The target is the AMIN domain-containing protein from Planctomycetota.

Target sequence: MNRPLLTMTIAASLTALSALTGCRGTAATTPEYRYELASIPYPKSAKAAPDVDIVAARQGENLRLVNRTPWEYTDIEVWINQQYVYRIDKIDIGSDNLIPLSEAINEFEIPFPLGTFLRPEKGFPVVLTELYDPKTQLKYRLNTPPVRDEPGIFW

Starting binder, the first parent: SPVEEILEQMLDVAEYLEDEELAERFIRRPRTRNTVRLLAADAGEEMDDEELEEFEEAFLEAVRERRR

Backbone model:
């Protein structure tokens, strides 16, 4: 007859384990690296460069980046919804890249939400994607197609 | 509803946060407020400051309910 006390203790432990399990399931990076990414400020005051023709769209658990510019980009930050950051060593001319969204981190060391087990298709939309180059302090808006519940509204 | 869907999405992030105090800090951060505004705009909903505060309060109420 120890059900209420043991149940409460187990429930609290399961809640903590669920949080840890969730982090474990999305942690393709080390905690030290996640802390490093979480410390990067969003470049709010960076000079706006002209938009670049890099198509950036969510594809499942990845952000797909298709570089249609005549330039390569090195040692840059990709910002998603002005909240999550991912570092890329290089985006080659004409390349088609897949970035794991679980490796994009916010200031609370939380990875980009991919959805839940019960609603995996309900993960966060990618609505704004920006490229920031710390070497030049230039910020570029990427070509992110609109995401909507209603199909075909944008041109 | 687009706002309810956004609320569910933000609550999924809250599962990484240990307590209500940290969830409040998260939802009220300028970066997070901008994210909510961006998500709403993408869904065809413009949110002013009062609507953002109502959203944040709904978020915190839902966090409290999930942690019972």
């Amino acid at each position: 007859m120890n059900r209420p006390l043991l149940t409460m203790t187990i429930a609290a432990s399961l809640t903590a384990l669920s949080a840890l399990t969730g982090c474990r399931g999305t942690a393709a990076t080390t905690p030290e690296y996640r802390y490093e990414l979480a410390s990067i400020p969003y470049p709010k005051s960076a000079k706006a460069a002209p938009d670049v023709d890099i198509v950036a769209a969510r594809q499942g658990e990845n952000l797909r980046l298709v570089n249609r510019t005549p330039w390569e980009y090195t040692d840059i930050e990709v910002w998603i919804n002005q909240q999550y950051v991912y570092r890329i060593d290089k985006i080659d001319i004409g390349s088609d890249n897949l970035i794991p969204l679980s490796e994009a981190i916010n200031e609370f060391e939380i990875p980009f939400p991919l959805g839940t087990f019960l609603r995996p298709e309900k993960g966060f939309p990618v609505v704004l994607t920006e490229l920031y180059d710390p070497k030049t302090q230039l910020k570029y808006r990427l070509n992110t197609p609109p995401v909507r519940d209603e199909p075909g509204i944008f041109w | 509803s687009p706002v309810e869907e956004i609320l569910e999405q933000m609550l999924d992030v809250a599962e990484y946060l240990e307590d209500e105090e940290l969830a409040e800090r998260f939802i009220r951060r300028p970066r997070t407020r901008n994210t909510v505004r961006l998500l709403a705009a993408d869904a065809g909903e413009e949110m002013d400051d009062e609507e953002l505060e109502e959203f944040e309060e709904a978020f915190l109420e839902a966090v409290r309910e999930r942690r019972r």

Every structure here is computed, and every effect reported rests on a structure prediction model's score for the interface, not on a laboratory measurement.

## Step 1: position 22

Q: Is L22E, on the binder's helix 2, predicted to be good or bad for binding?

A: Good, by prediction, and it becomes the new parent. The binder's Leu22 has only a marginal contact with the target's Phe108. Glu22 packs against Phe108 and also forms a salt bridge with the target's Arg24. The likely reason is charge: an acidic side chain can pair with a basic one, which leucine cannot do.

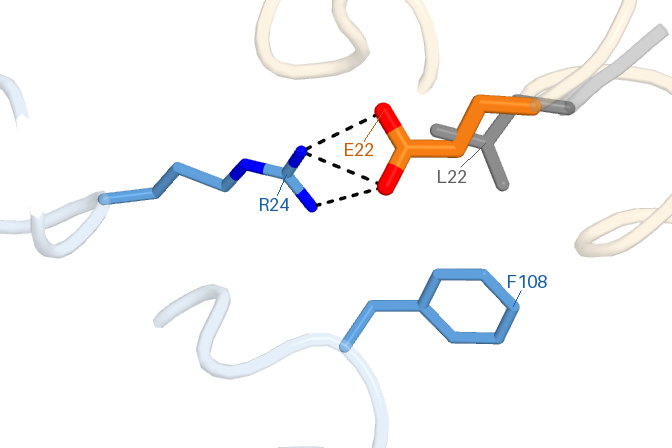
L22E, with the old side chain in gray, the new one in orange and the target's Arg24 and Phe108 in blue. The close-ups each come from a single predicted structure, whose polar contacts are dashed; the text follows the consensus of the predictions, so the two can differ.

## Step 2: positions 22 and 38

Q: If E22D + L38H went into the binder, on helices 2 and 3, would the modelled complex be more or less stable?

A: Much less stable, according to the model, so the parent is unchanged. In the parent, Glu22 pairs with the target's Arg24 and touches Phe108, while Leu38 packs against Asn81, Gln82 and Leu128. With both mutations, the model no longer places the binder with confidence. Histidine is more polar than leucine and may suit the contact with Leu128 poorly, but the two changes are not separated.

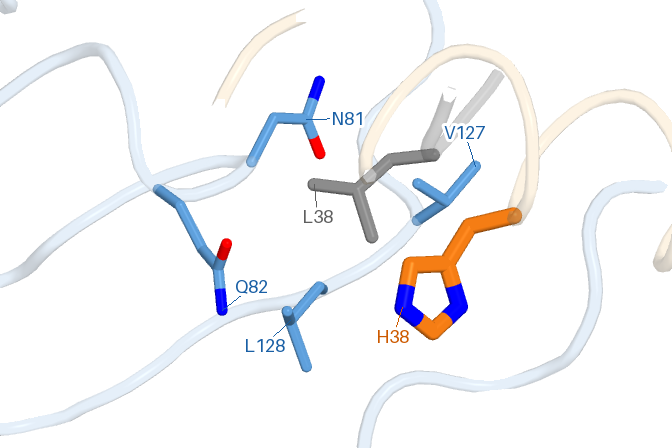
L38H, drawn with the target's Asn81, Gln82, Val127 and Leu128.

## Step 3: positions 18 and 31

Q: Does the E18Q + R31M variant, changed in a loop and at helix 3, retain, exceed or fall short of the parent's predicted binding?

A: It falls far short in the prediction, and the parent stays. The binder's Glu18 forms a salt bridge with the target's Arg24. Arg31 does more: its side chain hydrogen-bonds to the backbone of Ile40 and Gln83, packs on Trp79, Gln82, Gln83 and Glu107, and forms a salt bridge with Glu107. The variant has no reliable predicted placement. Both mutations remove a charge that was paired, which plausibly hurts, though the share of each is unknown.

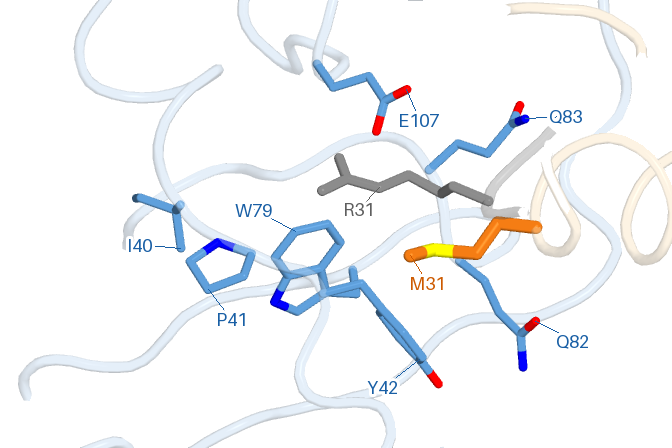
R31M, drawn with the target's Ile40, Pro41, Tyr42, Trp79, Gln82, Gln83 and Glu107.

## Step 4: positions 18, 26 and 35

Q: Does E18P + F26Y + T35S, in a loop, helix 2 and helix 3, favour binding or disfavour it?

A: It favours binding in the prediction, and the triple variant is the new parent. Pro18 has no steady contact, so Glu18's salt bridge with the target's Arg24 is gone. Tyr26 packs on Phe108 as Phe26 did. Ser35 keeps the side-chain hydrogen bond to the backbone of Asn81 and adds packing on Gln83. Elsewhere, Leu38 gains Val127, but Glu22 loses both its contacts and Thr32 loses a hydrogen bond to Gln83. This mixed tally does not explain the gain, and no single mutation can claim it.

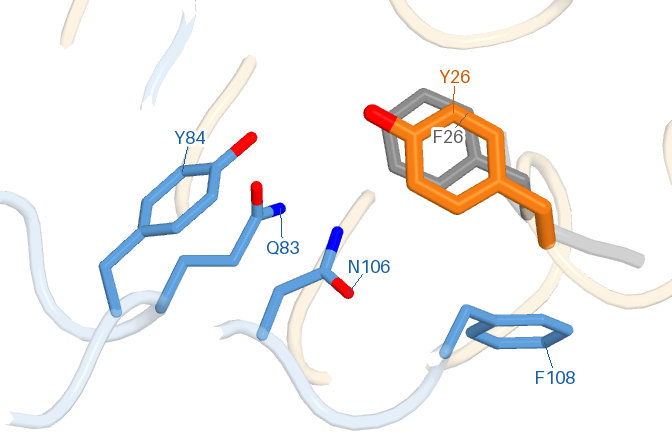
F26Y, drawn with the target's Gln83, Tyr84, Asn106 and Phe108.

## Step 5: positions 5 and 32

Q: Does E5S + T32S, on helices 1 and 3, improve predicted binding to the target?

A: No, it makes predicted binding much worse, and the parent is kept. Glu5 has no steady contact in this parent, and Thr32 only grazes the target's Gln83 and Glu107. The variant leaves the model unsure where the binder sits. Such thin contacts do not account for so large a loss.

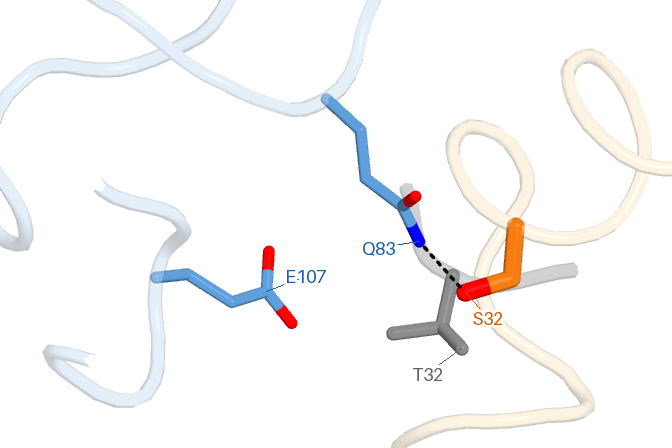
T32S, drawn with the target's Gln83 and Glu107.

## Step 6: position 31

Q: Is R31V, on helix 3, predicted to be good or bad for binding?

A: Bad, and by a wide margin in the prediction; the parent does not change. Arg31 hydrogen-bonds through its side chain to the backbone of the target's Ile40 and Gln83, and packs on Trp79, Gln83 and Glu107. With valine, the confident placement is lost. This is a single mutation, so the predicted loss belongs to position 31. Valine is smaller and uncharged, and its side chain cannot hydrogen-bond, which probably explains it.

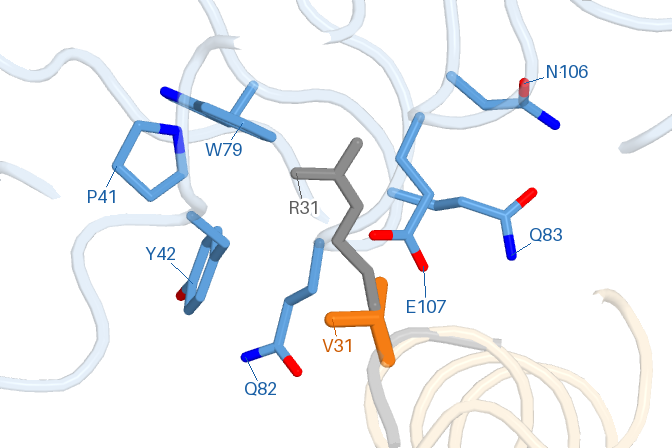
R31V, laid onto the earlier design's pose, with the target's Pro41, Tyr42, Trp79, Gln82, Gln83, Asn106 and Glu107.

## Step 7: position 9

Q: If Q9R went into helix 1, would the complex be expected to be more or less stable?

A: Much less stable, as modelled, so the parent carries on. Gln9 packs on the target's Phe124, and its replacement yields no dependable pose. Arginine is larger and brings a positive charge to a region that includes the target's Lys122, so repulsion is a possible cause.

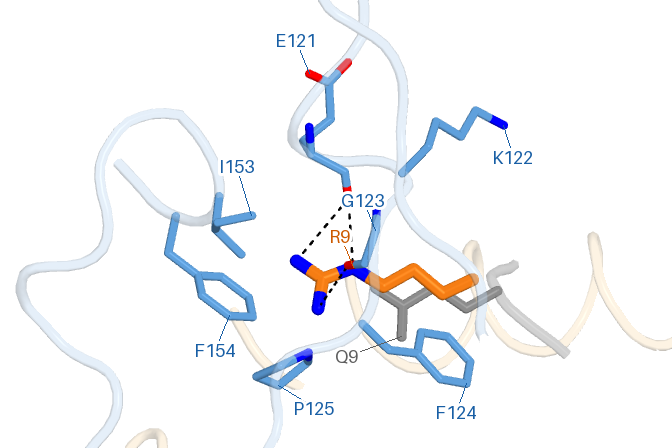
Q9R, drawn with the target's Glu121, Lys122, Gly123, Phe124, Pro125, Ile153 and Phe154.

## Step 8: positions 8, 16 and 35

Q: Does the E8K + Y16M + S35V variant, with two changes on helix 1 and one on helix 3, retain, exceed or fall short of the parent's predicted binding?

A: It falls far short in the prediction, and the parent remains. Glu8 has no steady contact. Tyr16 packs on the target's Ile110 and Pro111. Ser35 hydrogen-bonds to the backbone of Asn81 and packs on Gln83. None of this survives in a trustworthy pose. Valine's side chain cannot replace the serine hydrogen bond, which may contribute, but the three mutations are tested only together.

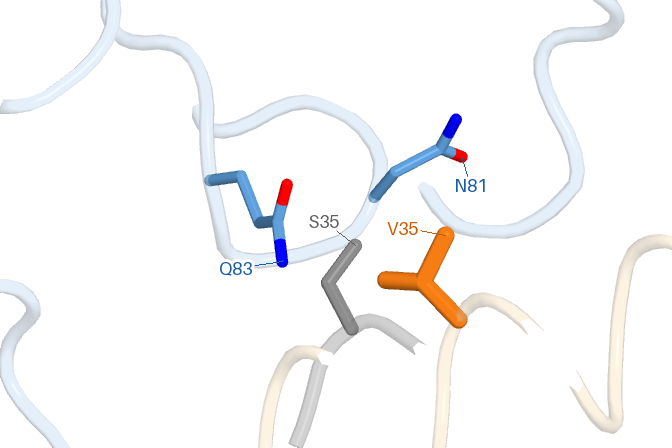
S35V, drawn with the target's Asn81 and Gln83.

## Step 9: positions 17, 25 and 42

Q: Does L17Y + R25V + D42Y, in a loop, helix 2 and helix 3, favour binding or disfavour it?

A: It strongly disfavours binding in the prediction, and the parent holds. Leu17 packs on the target's Phe108 and Ile110, Arg25 on Phe108, and Asp42 on Val127. The model finds no convincing arrangement for the variant. Tyrosine is much larger than leucine or aspartate, so crowding is possible, but the blame cannot be divided.

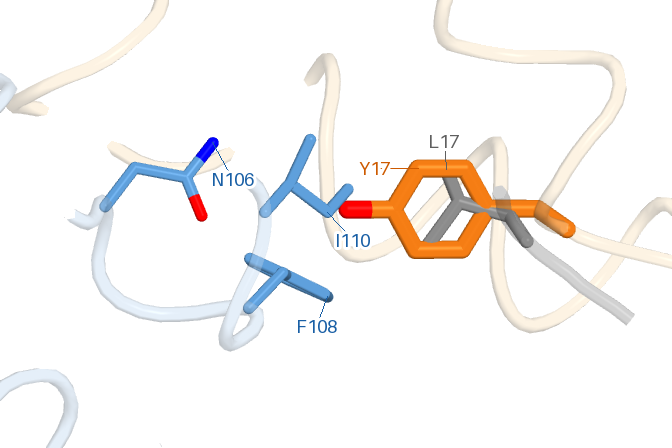
L17Y, laid onto the earlier design's pose, with the target's Asn106, Phe108 and Ile110.

## Step 10: position 16

Q: Does Y16F, on helix 1, improve predicted binding to the target?

A: No, predicted binding becomes much worse, and the parent stands. Tyr16 packs on the target's Ile110 and Pro111, and the variant has no pose the model trusts. The mutation removes only a hydroxyl group, for which no hydrogen bond to the target is seen. The contacts therefore leave this result unexplained.

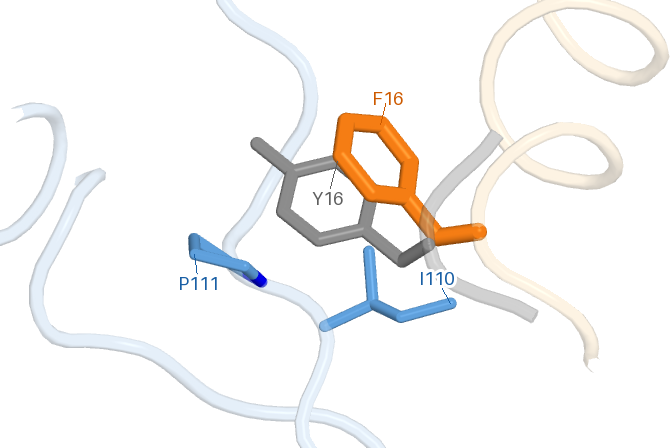
Y16F, drawn with the target's Ile110 and Pro111.

## Step 11: positions 10 and 29

Q: Is M10F + R29D, on helix 1 and in a loop, predicted to be good or bad for binding?

A: Good, by prediction, and the pair enters the new parent. Phe10 packs on the target's Phe124, as Met10 did. Arg29 had a salt bridge with Glu107; Asp29 instead places like charge near it, while still packing on Glu107 and Phe108. Arg31 gains packing on Tyr42 and Thr32 a hydrogen bond to Gln83, while Tyr16 loses Pro111 and Leu38 loses Val127. An aromatic ring facing Phe124 may help outweigh the lost salt bridge, but the pair is never split.

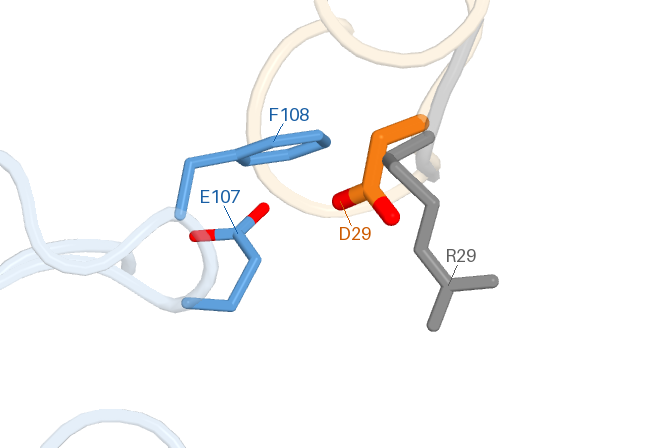
R29D, drawn with the target's Glu107 and Phe108.

## Step 12: positions 31 and 39

Q: If R31Q + L39Q went into helix 3, would the complex be expected to be more or less stable?

A: Much less stable, the model suggests, so the parent is retained. Arg31 bonds to the backbone of the target's Ile40 and Gln83, packs on Tyr42, Trp79, Gln83 and Glu107, and pairs with Glu107's charge. Leu39 packs on Phe124 and Pro125. The variant lacks a confident placement. Glutamine has no charge for Glu107 and is more polar than leucine beside Phe124, so both mutations could plausibly hurt.

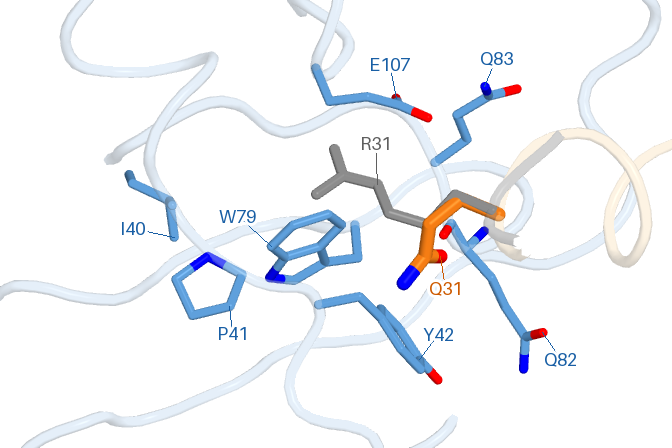
R31Q, laid onto the earlier design's pose, with the target's Ile40, Pro41, Tyr42, Trp79, Gln82, Gln83 and Glu107.

## Step 13: positions 9, 39 and 42

Q: Does the Q9F + L39M + D42G variant, changed on helices 1 and 3, retain, exceed or fall short of the parent's predicted binding?

A: It falls far short in the prediction, and the parent survives. Phe9 packs on the target's Tyr84, Phe112, Pro113 and Phe124, but gives up Gln9's side-chain hydrogen bond to the backbone of Gly123. Met39 keeps Pro125 and loses Phe124, and Gly42 hardly meets Val127. Arg31 also loses its bond to Ile40's backbone and its packing on Tyr42. The extra greasy contact at position 9 evidently does not make up for the rest, though no one mutation is isolated.

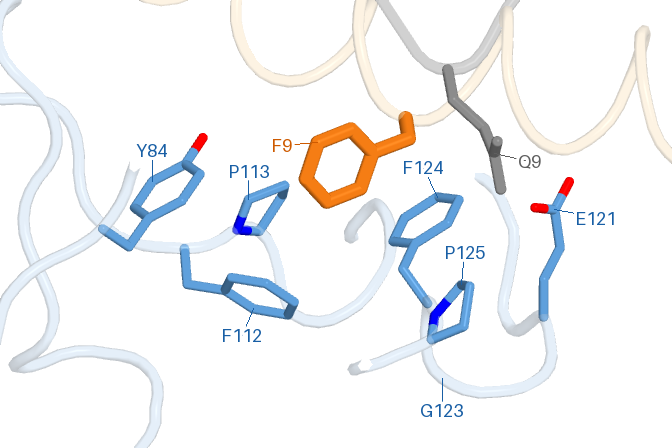
Q9F, drawn with the target's Tyr84, Phe112, Pro113, Glu121, Gly123, Phe124 and Pro125.

## Step 14: positions 13 and 32

Q: Does V13I + T32H, on helices 1 and 3, favour binding or disfavour it?

A: It strongly disfavours binding in the prediction, leaving the parent in place. Val13 packs on the target's Ile110, Pro113 and Phe124, and Thr32 hydrogen-bonds to Gln83. The variant's pose is not credible to the model. Both new side chains are larger, so tight space is a possible reason.

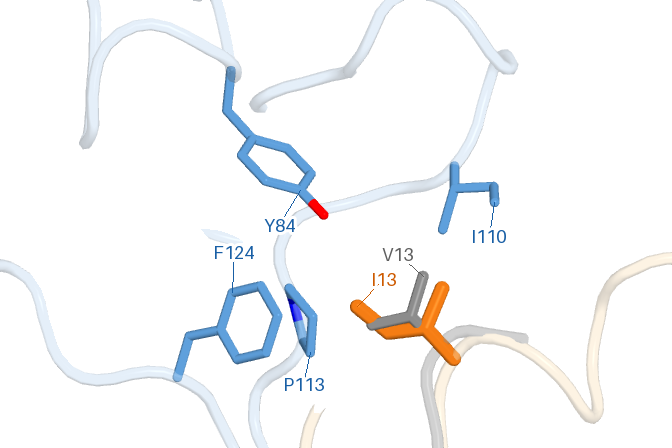
V13I, laid onto the earlier design's pose, with the target's Tyr84, Ile110, Pro113 and Phe124.

## Step 15: positions 13, 17 and 42

Q: Does V13H + L17Q + D42M, on helix 1, in a loop and on helix 3, improve predicted binding to the target?

A: No, it makes predicted binding much worse, and the parent is untouched. Val13 packs on the target's Ile110, Pro113 and Phe124, Leu17 on Ile110, and Asp42 on Val127. Confidence in the pose disappears. Two of the mutations put polar side chains against a greasy patch, a likely but unseparated cause.

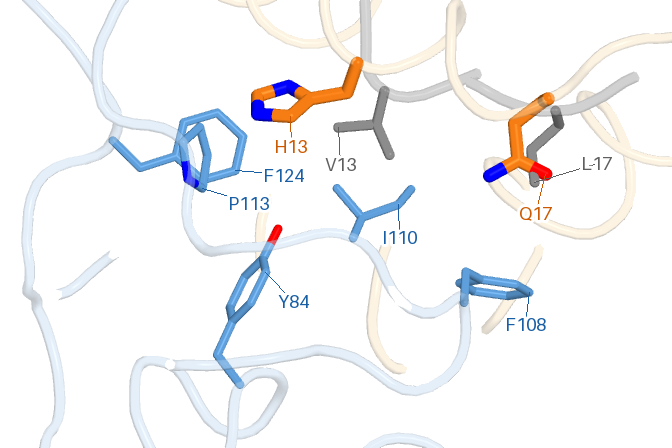
V13H + L17Q, drawn with the target's Tyr84, Phe108, Ile110, Pro113 and Phe124.

## Step 16: position 31

Q: Is R31E, on helix 3, predicted to be good or bad for binding?

A: Bad, by prediction, though the loss is smaller than with R31V; the parent stays. Glu31 hydrogen-bonds to the backbone of the target's Tyr42 and packs on Tyr42, Gln83 and Glu107. It loses the bonds to Ile40 and Gln83 and the packing on Trp79. The salt bridge with Glu107 becomes a meeting of like charges, which is the probable reason.

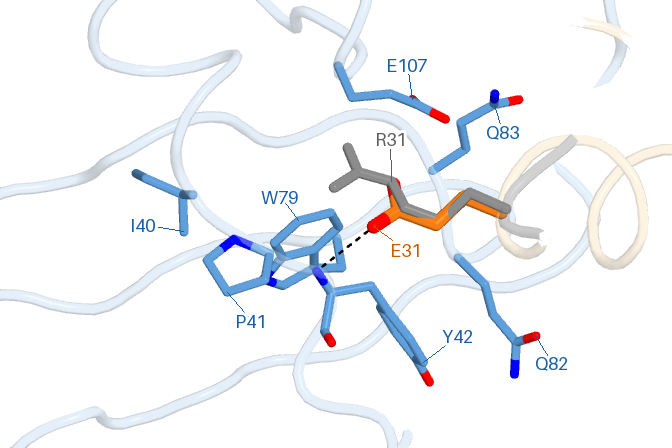
R31E, drawn with the target's Ile40, Pro41, Tyr42, Trp79, Gln82, Gln83 and Glu107.

## Step 17: positions 16 and 54

Q: If Y16Q + E54R went into helices 1 and 4, would the complex be expected to be more or less stable?

A: More stable, in the model's view, and this variant becomes the parent. Tyr16 has only a slight contact with the target's Ile110 here, whereas Gln16 packs on it. Position 54 has no steady contact before or after. Asp12 gains packing on Lys122, perhaps helped by opposite charge, while Ser35 loses a hydrogen bond to Gln83. The pair is not split, so neither mutation earns the credit alone.

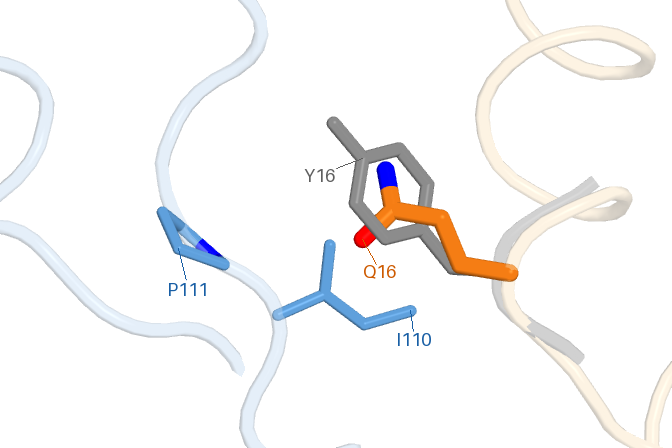
Y16Q, drawn with the target's Ile110 and Pro111.

## Step 18: positions 29, 31 and 38

Q: Does the D29P + R31N + L38K variant, changed in a loop and on helix 3, retain, exceed or fall short of the parent's predicted binding?

A: It falls far short in the prediction, and the parent is kept. The binder shifts on the target. Pro29 loses Asp29's contacts with Glu107 and Phe108. Asn31 keeps just one hydrogen bond, to the backbone of Gln82, in place of Arg31's whole network. Lys38 gives up Asn81, Gln82 and Leu128 and sits near the like charge of Arg141. Leu39 also loses Phe124. Losing Arg31's charge and Leu38's greasy contact plausibly both matter, but they are not separated.

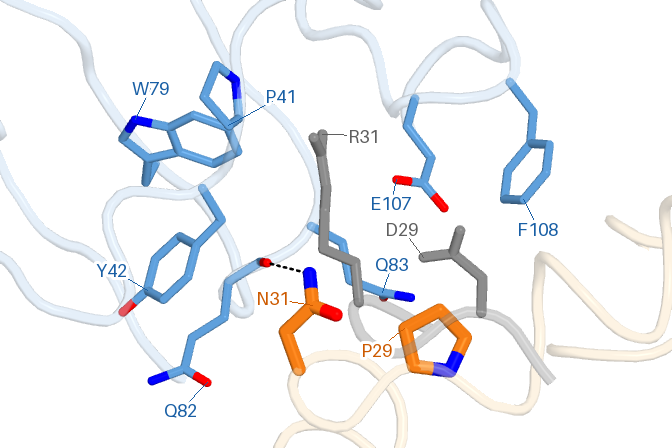
R31N + D29P, drawn with the target's Pro41, Tyr42, Trp79, Gln82, Gln83, Glu107 and Phe108.

## What this target wants from a binder

The best design is the parent from step 17, predicted to bind far better than the starting binder.

Final sequence: SPVEEILEQFLDVAEQLPDEEEAERYIRDPRTRNSVRLLAADAGEEMDDEELERFEEAFLEAVRERRR

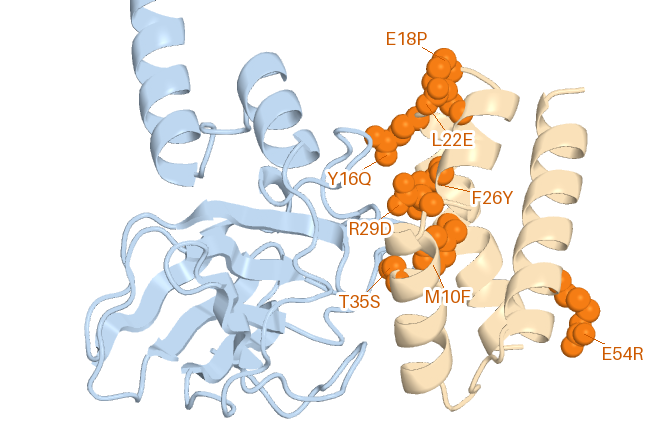
The whole final complex, with the target in pale blue, the binder in pale orange and the side chains that differ from the start as orange spheres.

The predictions favour arginine at position 31 above all. It reaches the target's Ile40, Tyr42, Trp79, Gln83 and Glu107, and all five replacements lose; valine and glutamate do so alone. Avoid a side chain there that is uncharged or acidic.

Around the target's Ile110, Phe124 and Leu128, the predictions favour keeping Val13, Leu17, Leu38 and Leu39. Polar replacements at these positions all lose, but always in company, so each one's share is uncertain. Larger is not safer: V13I and L17Y also sit in losing combinations.

Position 9 favours glutamine: arginine fails alone, and phenylalanine fails in company. Position 16 is less clear, since phenylalanine fails alone in one parent, while glutamine appears in a winning pair in a later one. Phe10 against Phe124 and Tyr26 against Phe108 both belong to winning combinations.

Small polar side chains suit the stretch near Asn81 and Gln83, where Thr32 and Ser35 sit, though their replacements are tested only in company. Asp42, beside Val127, is likewise best left alone. Asp29 is tolerated despite lying near Glu107, so a like charge is not always fatal, but nothing shows that it helps by itself.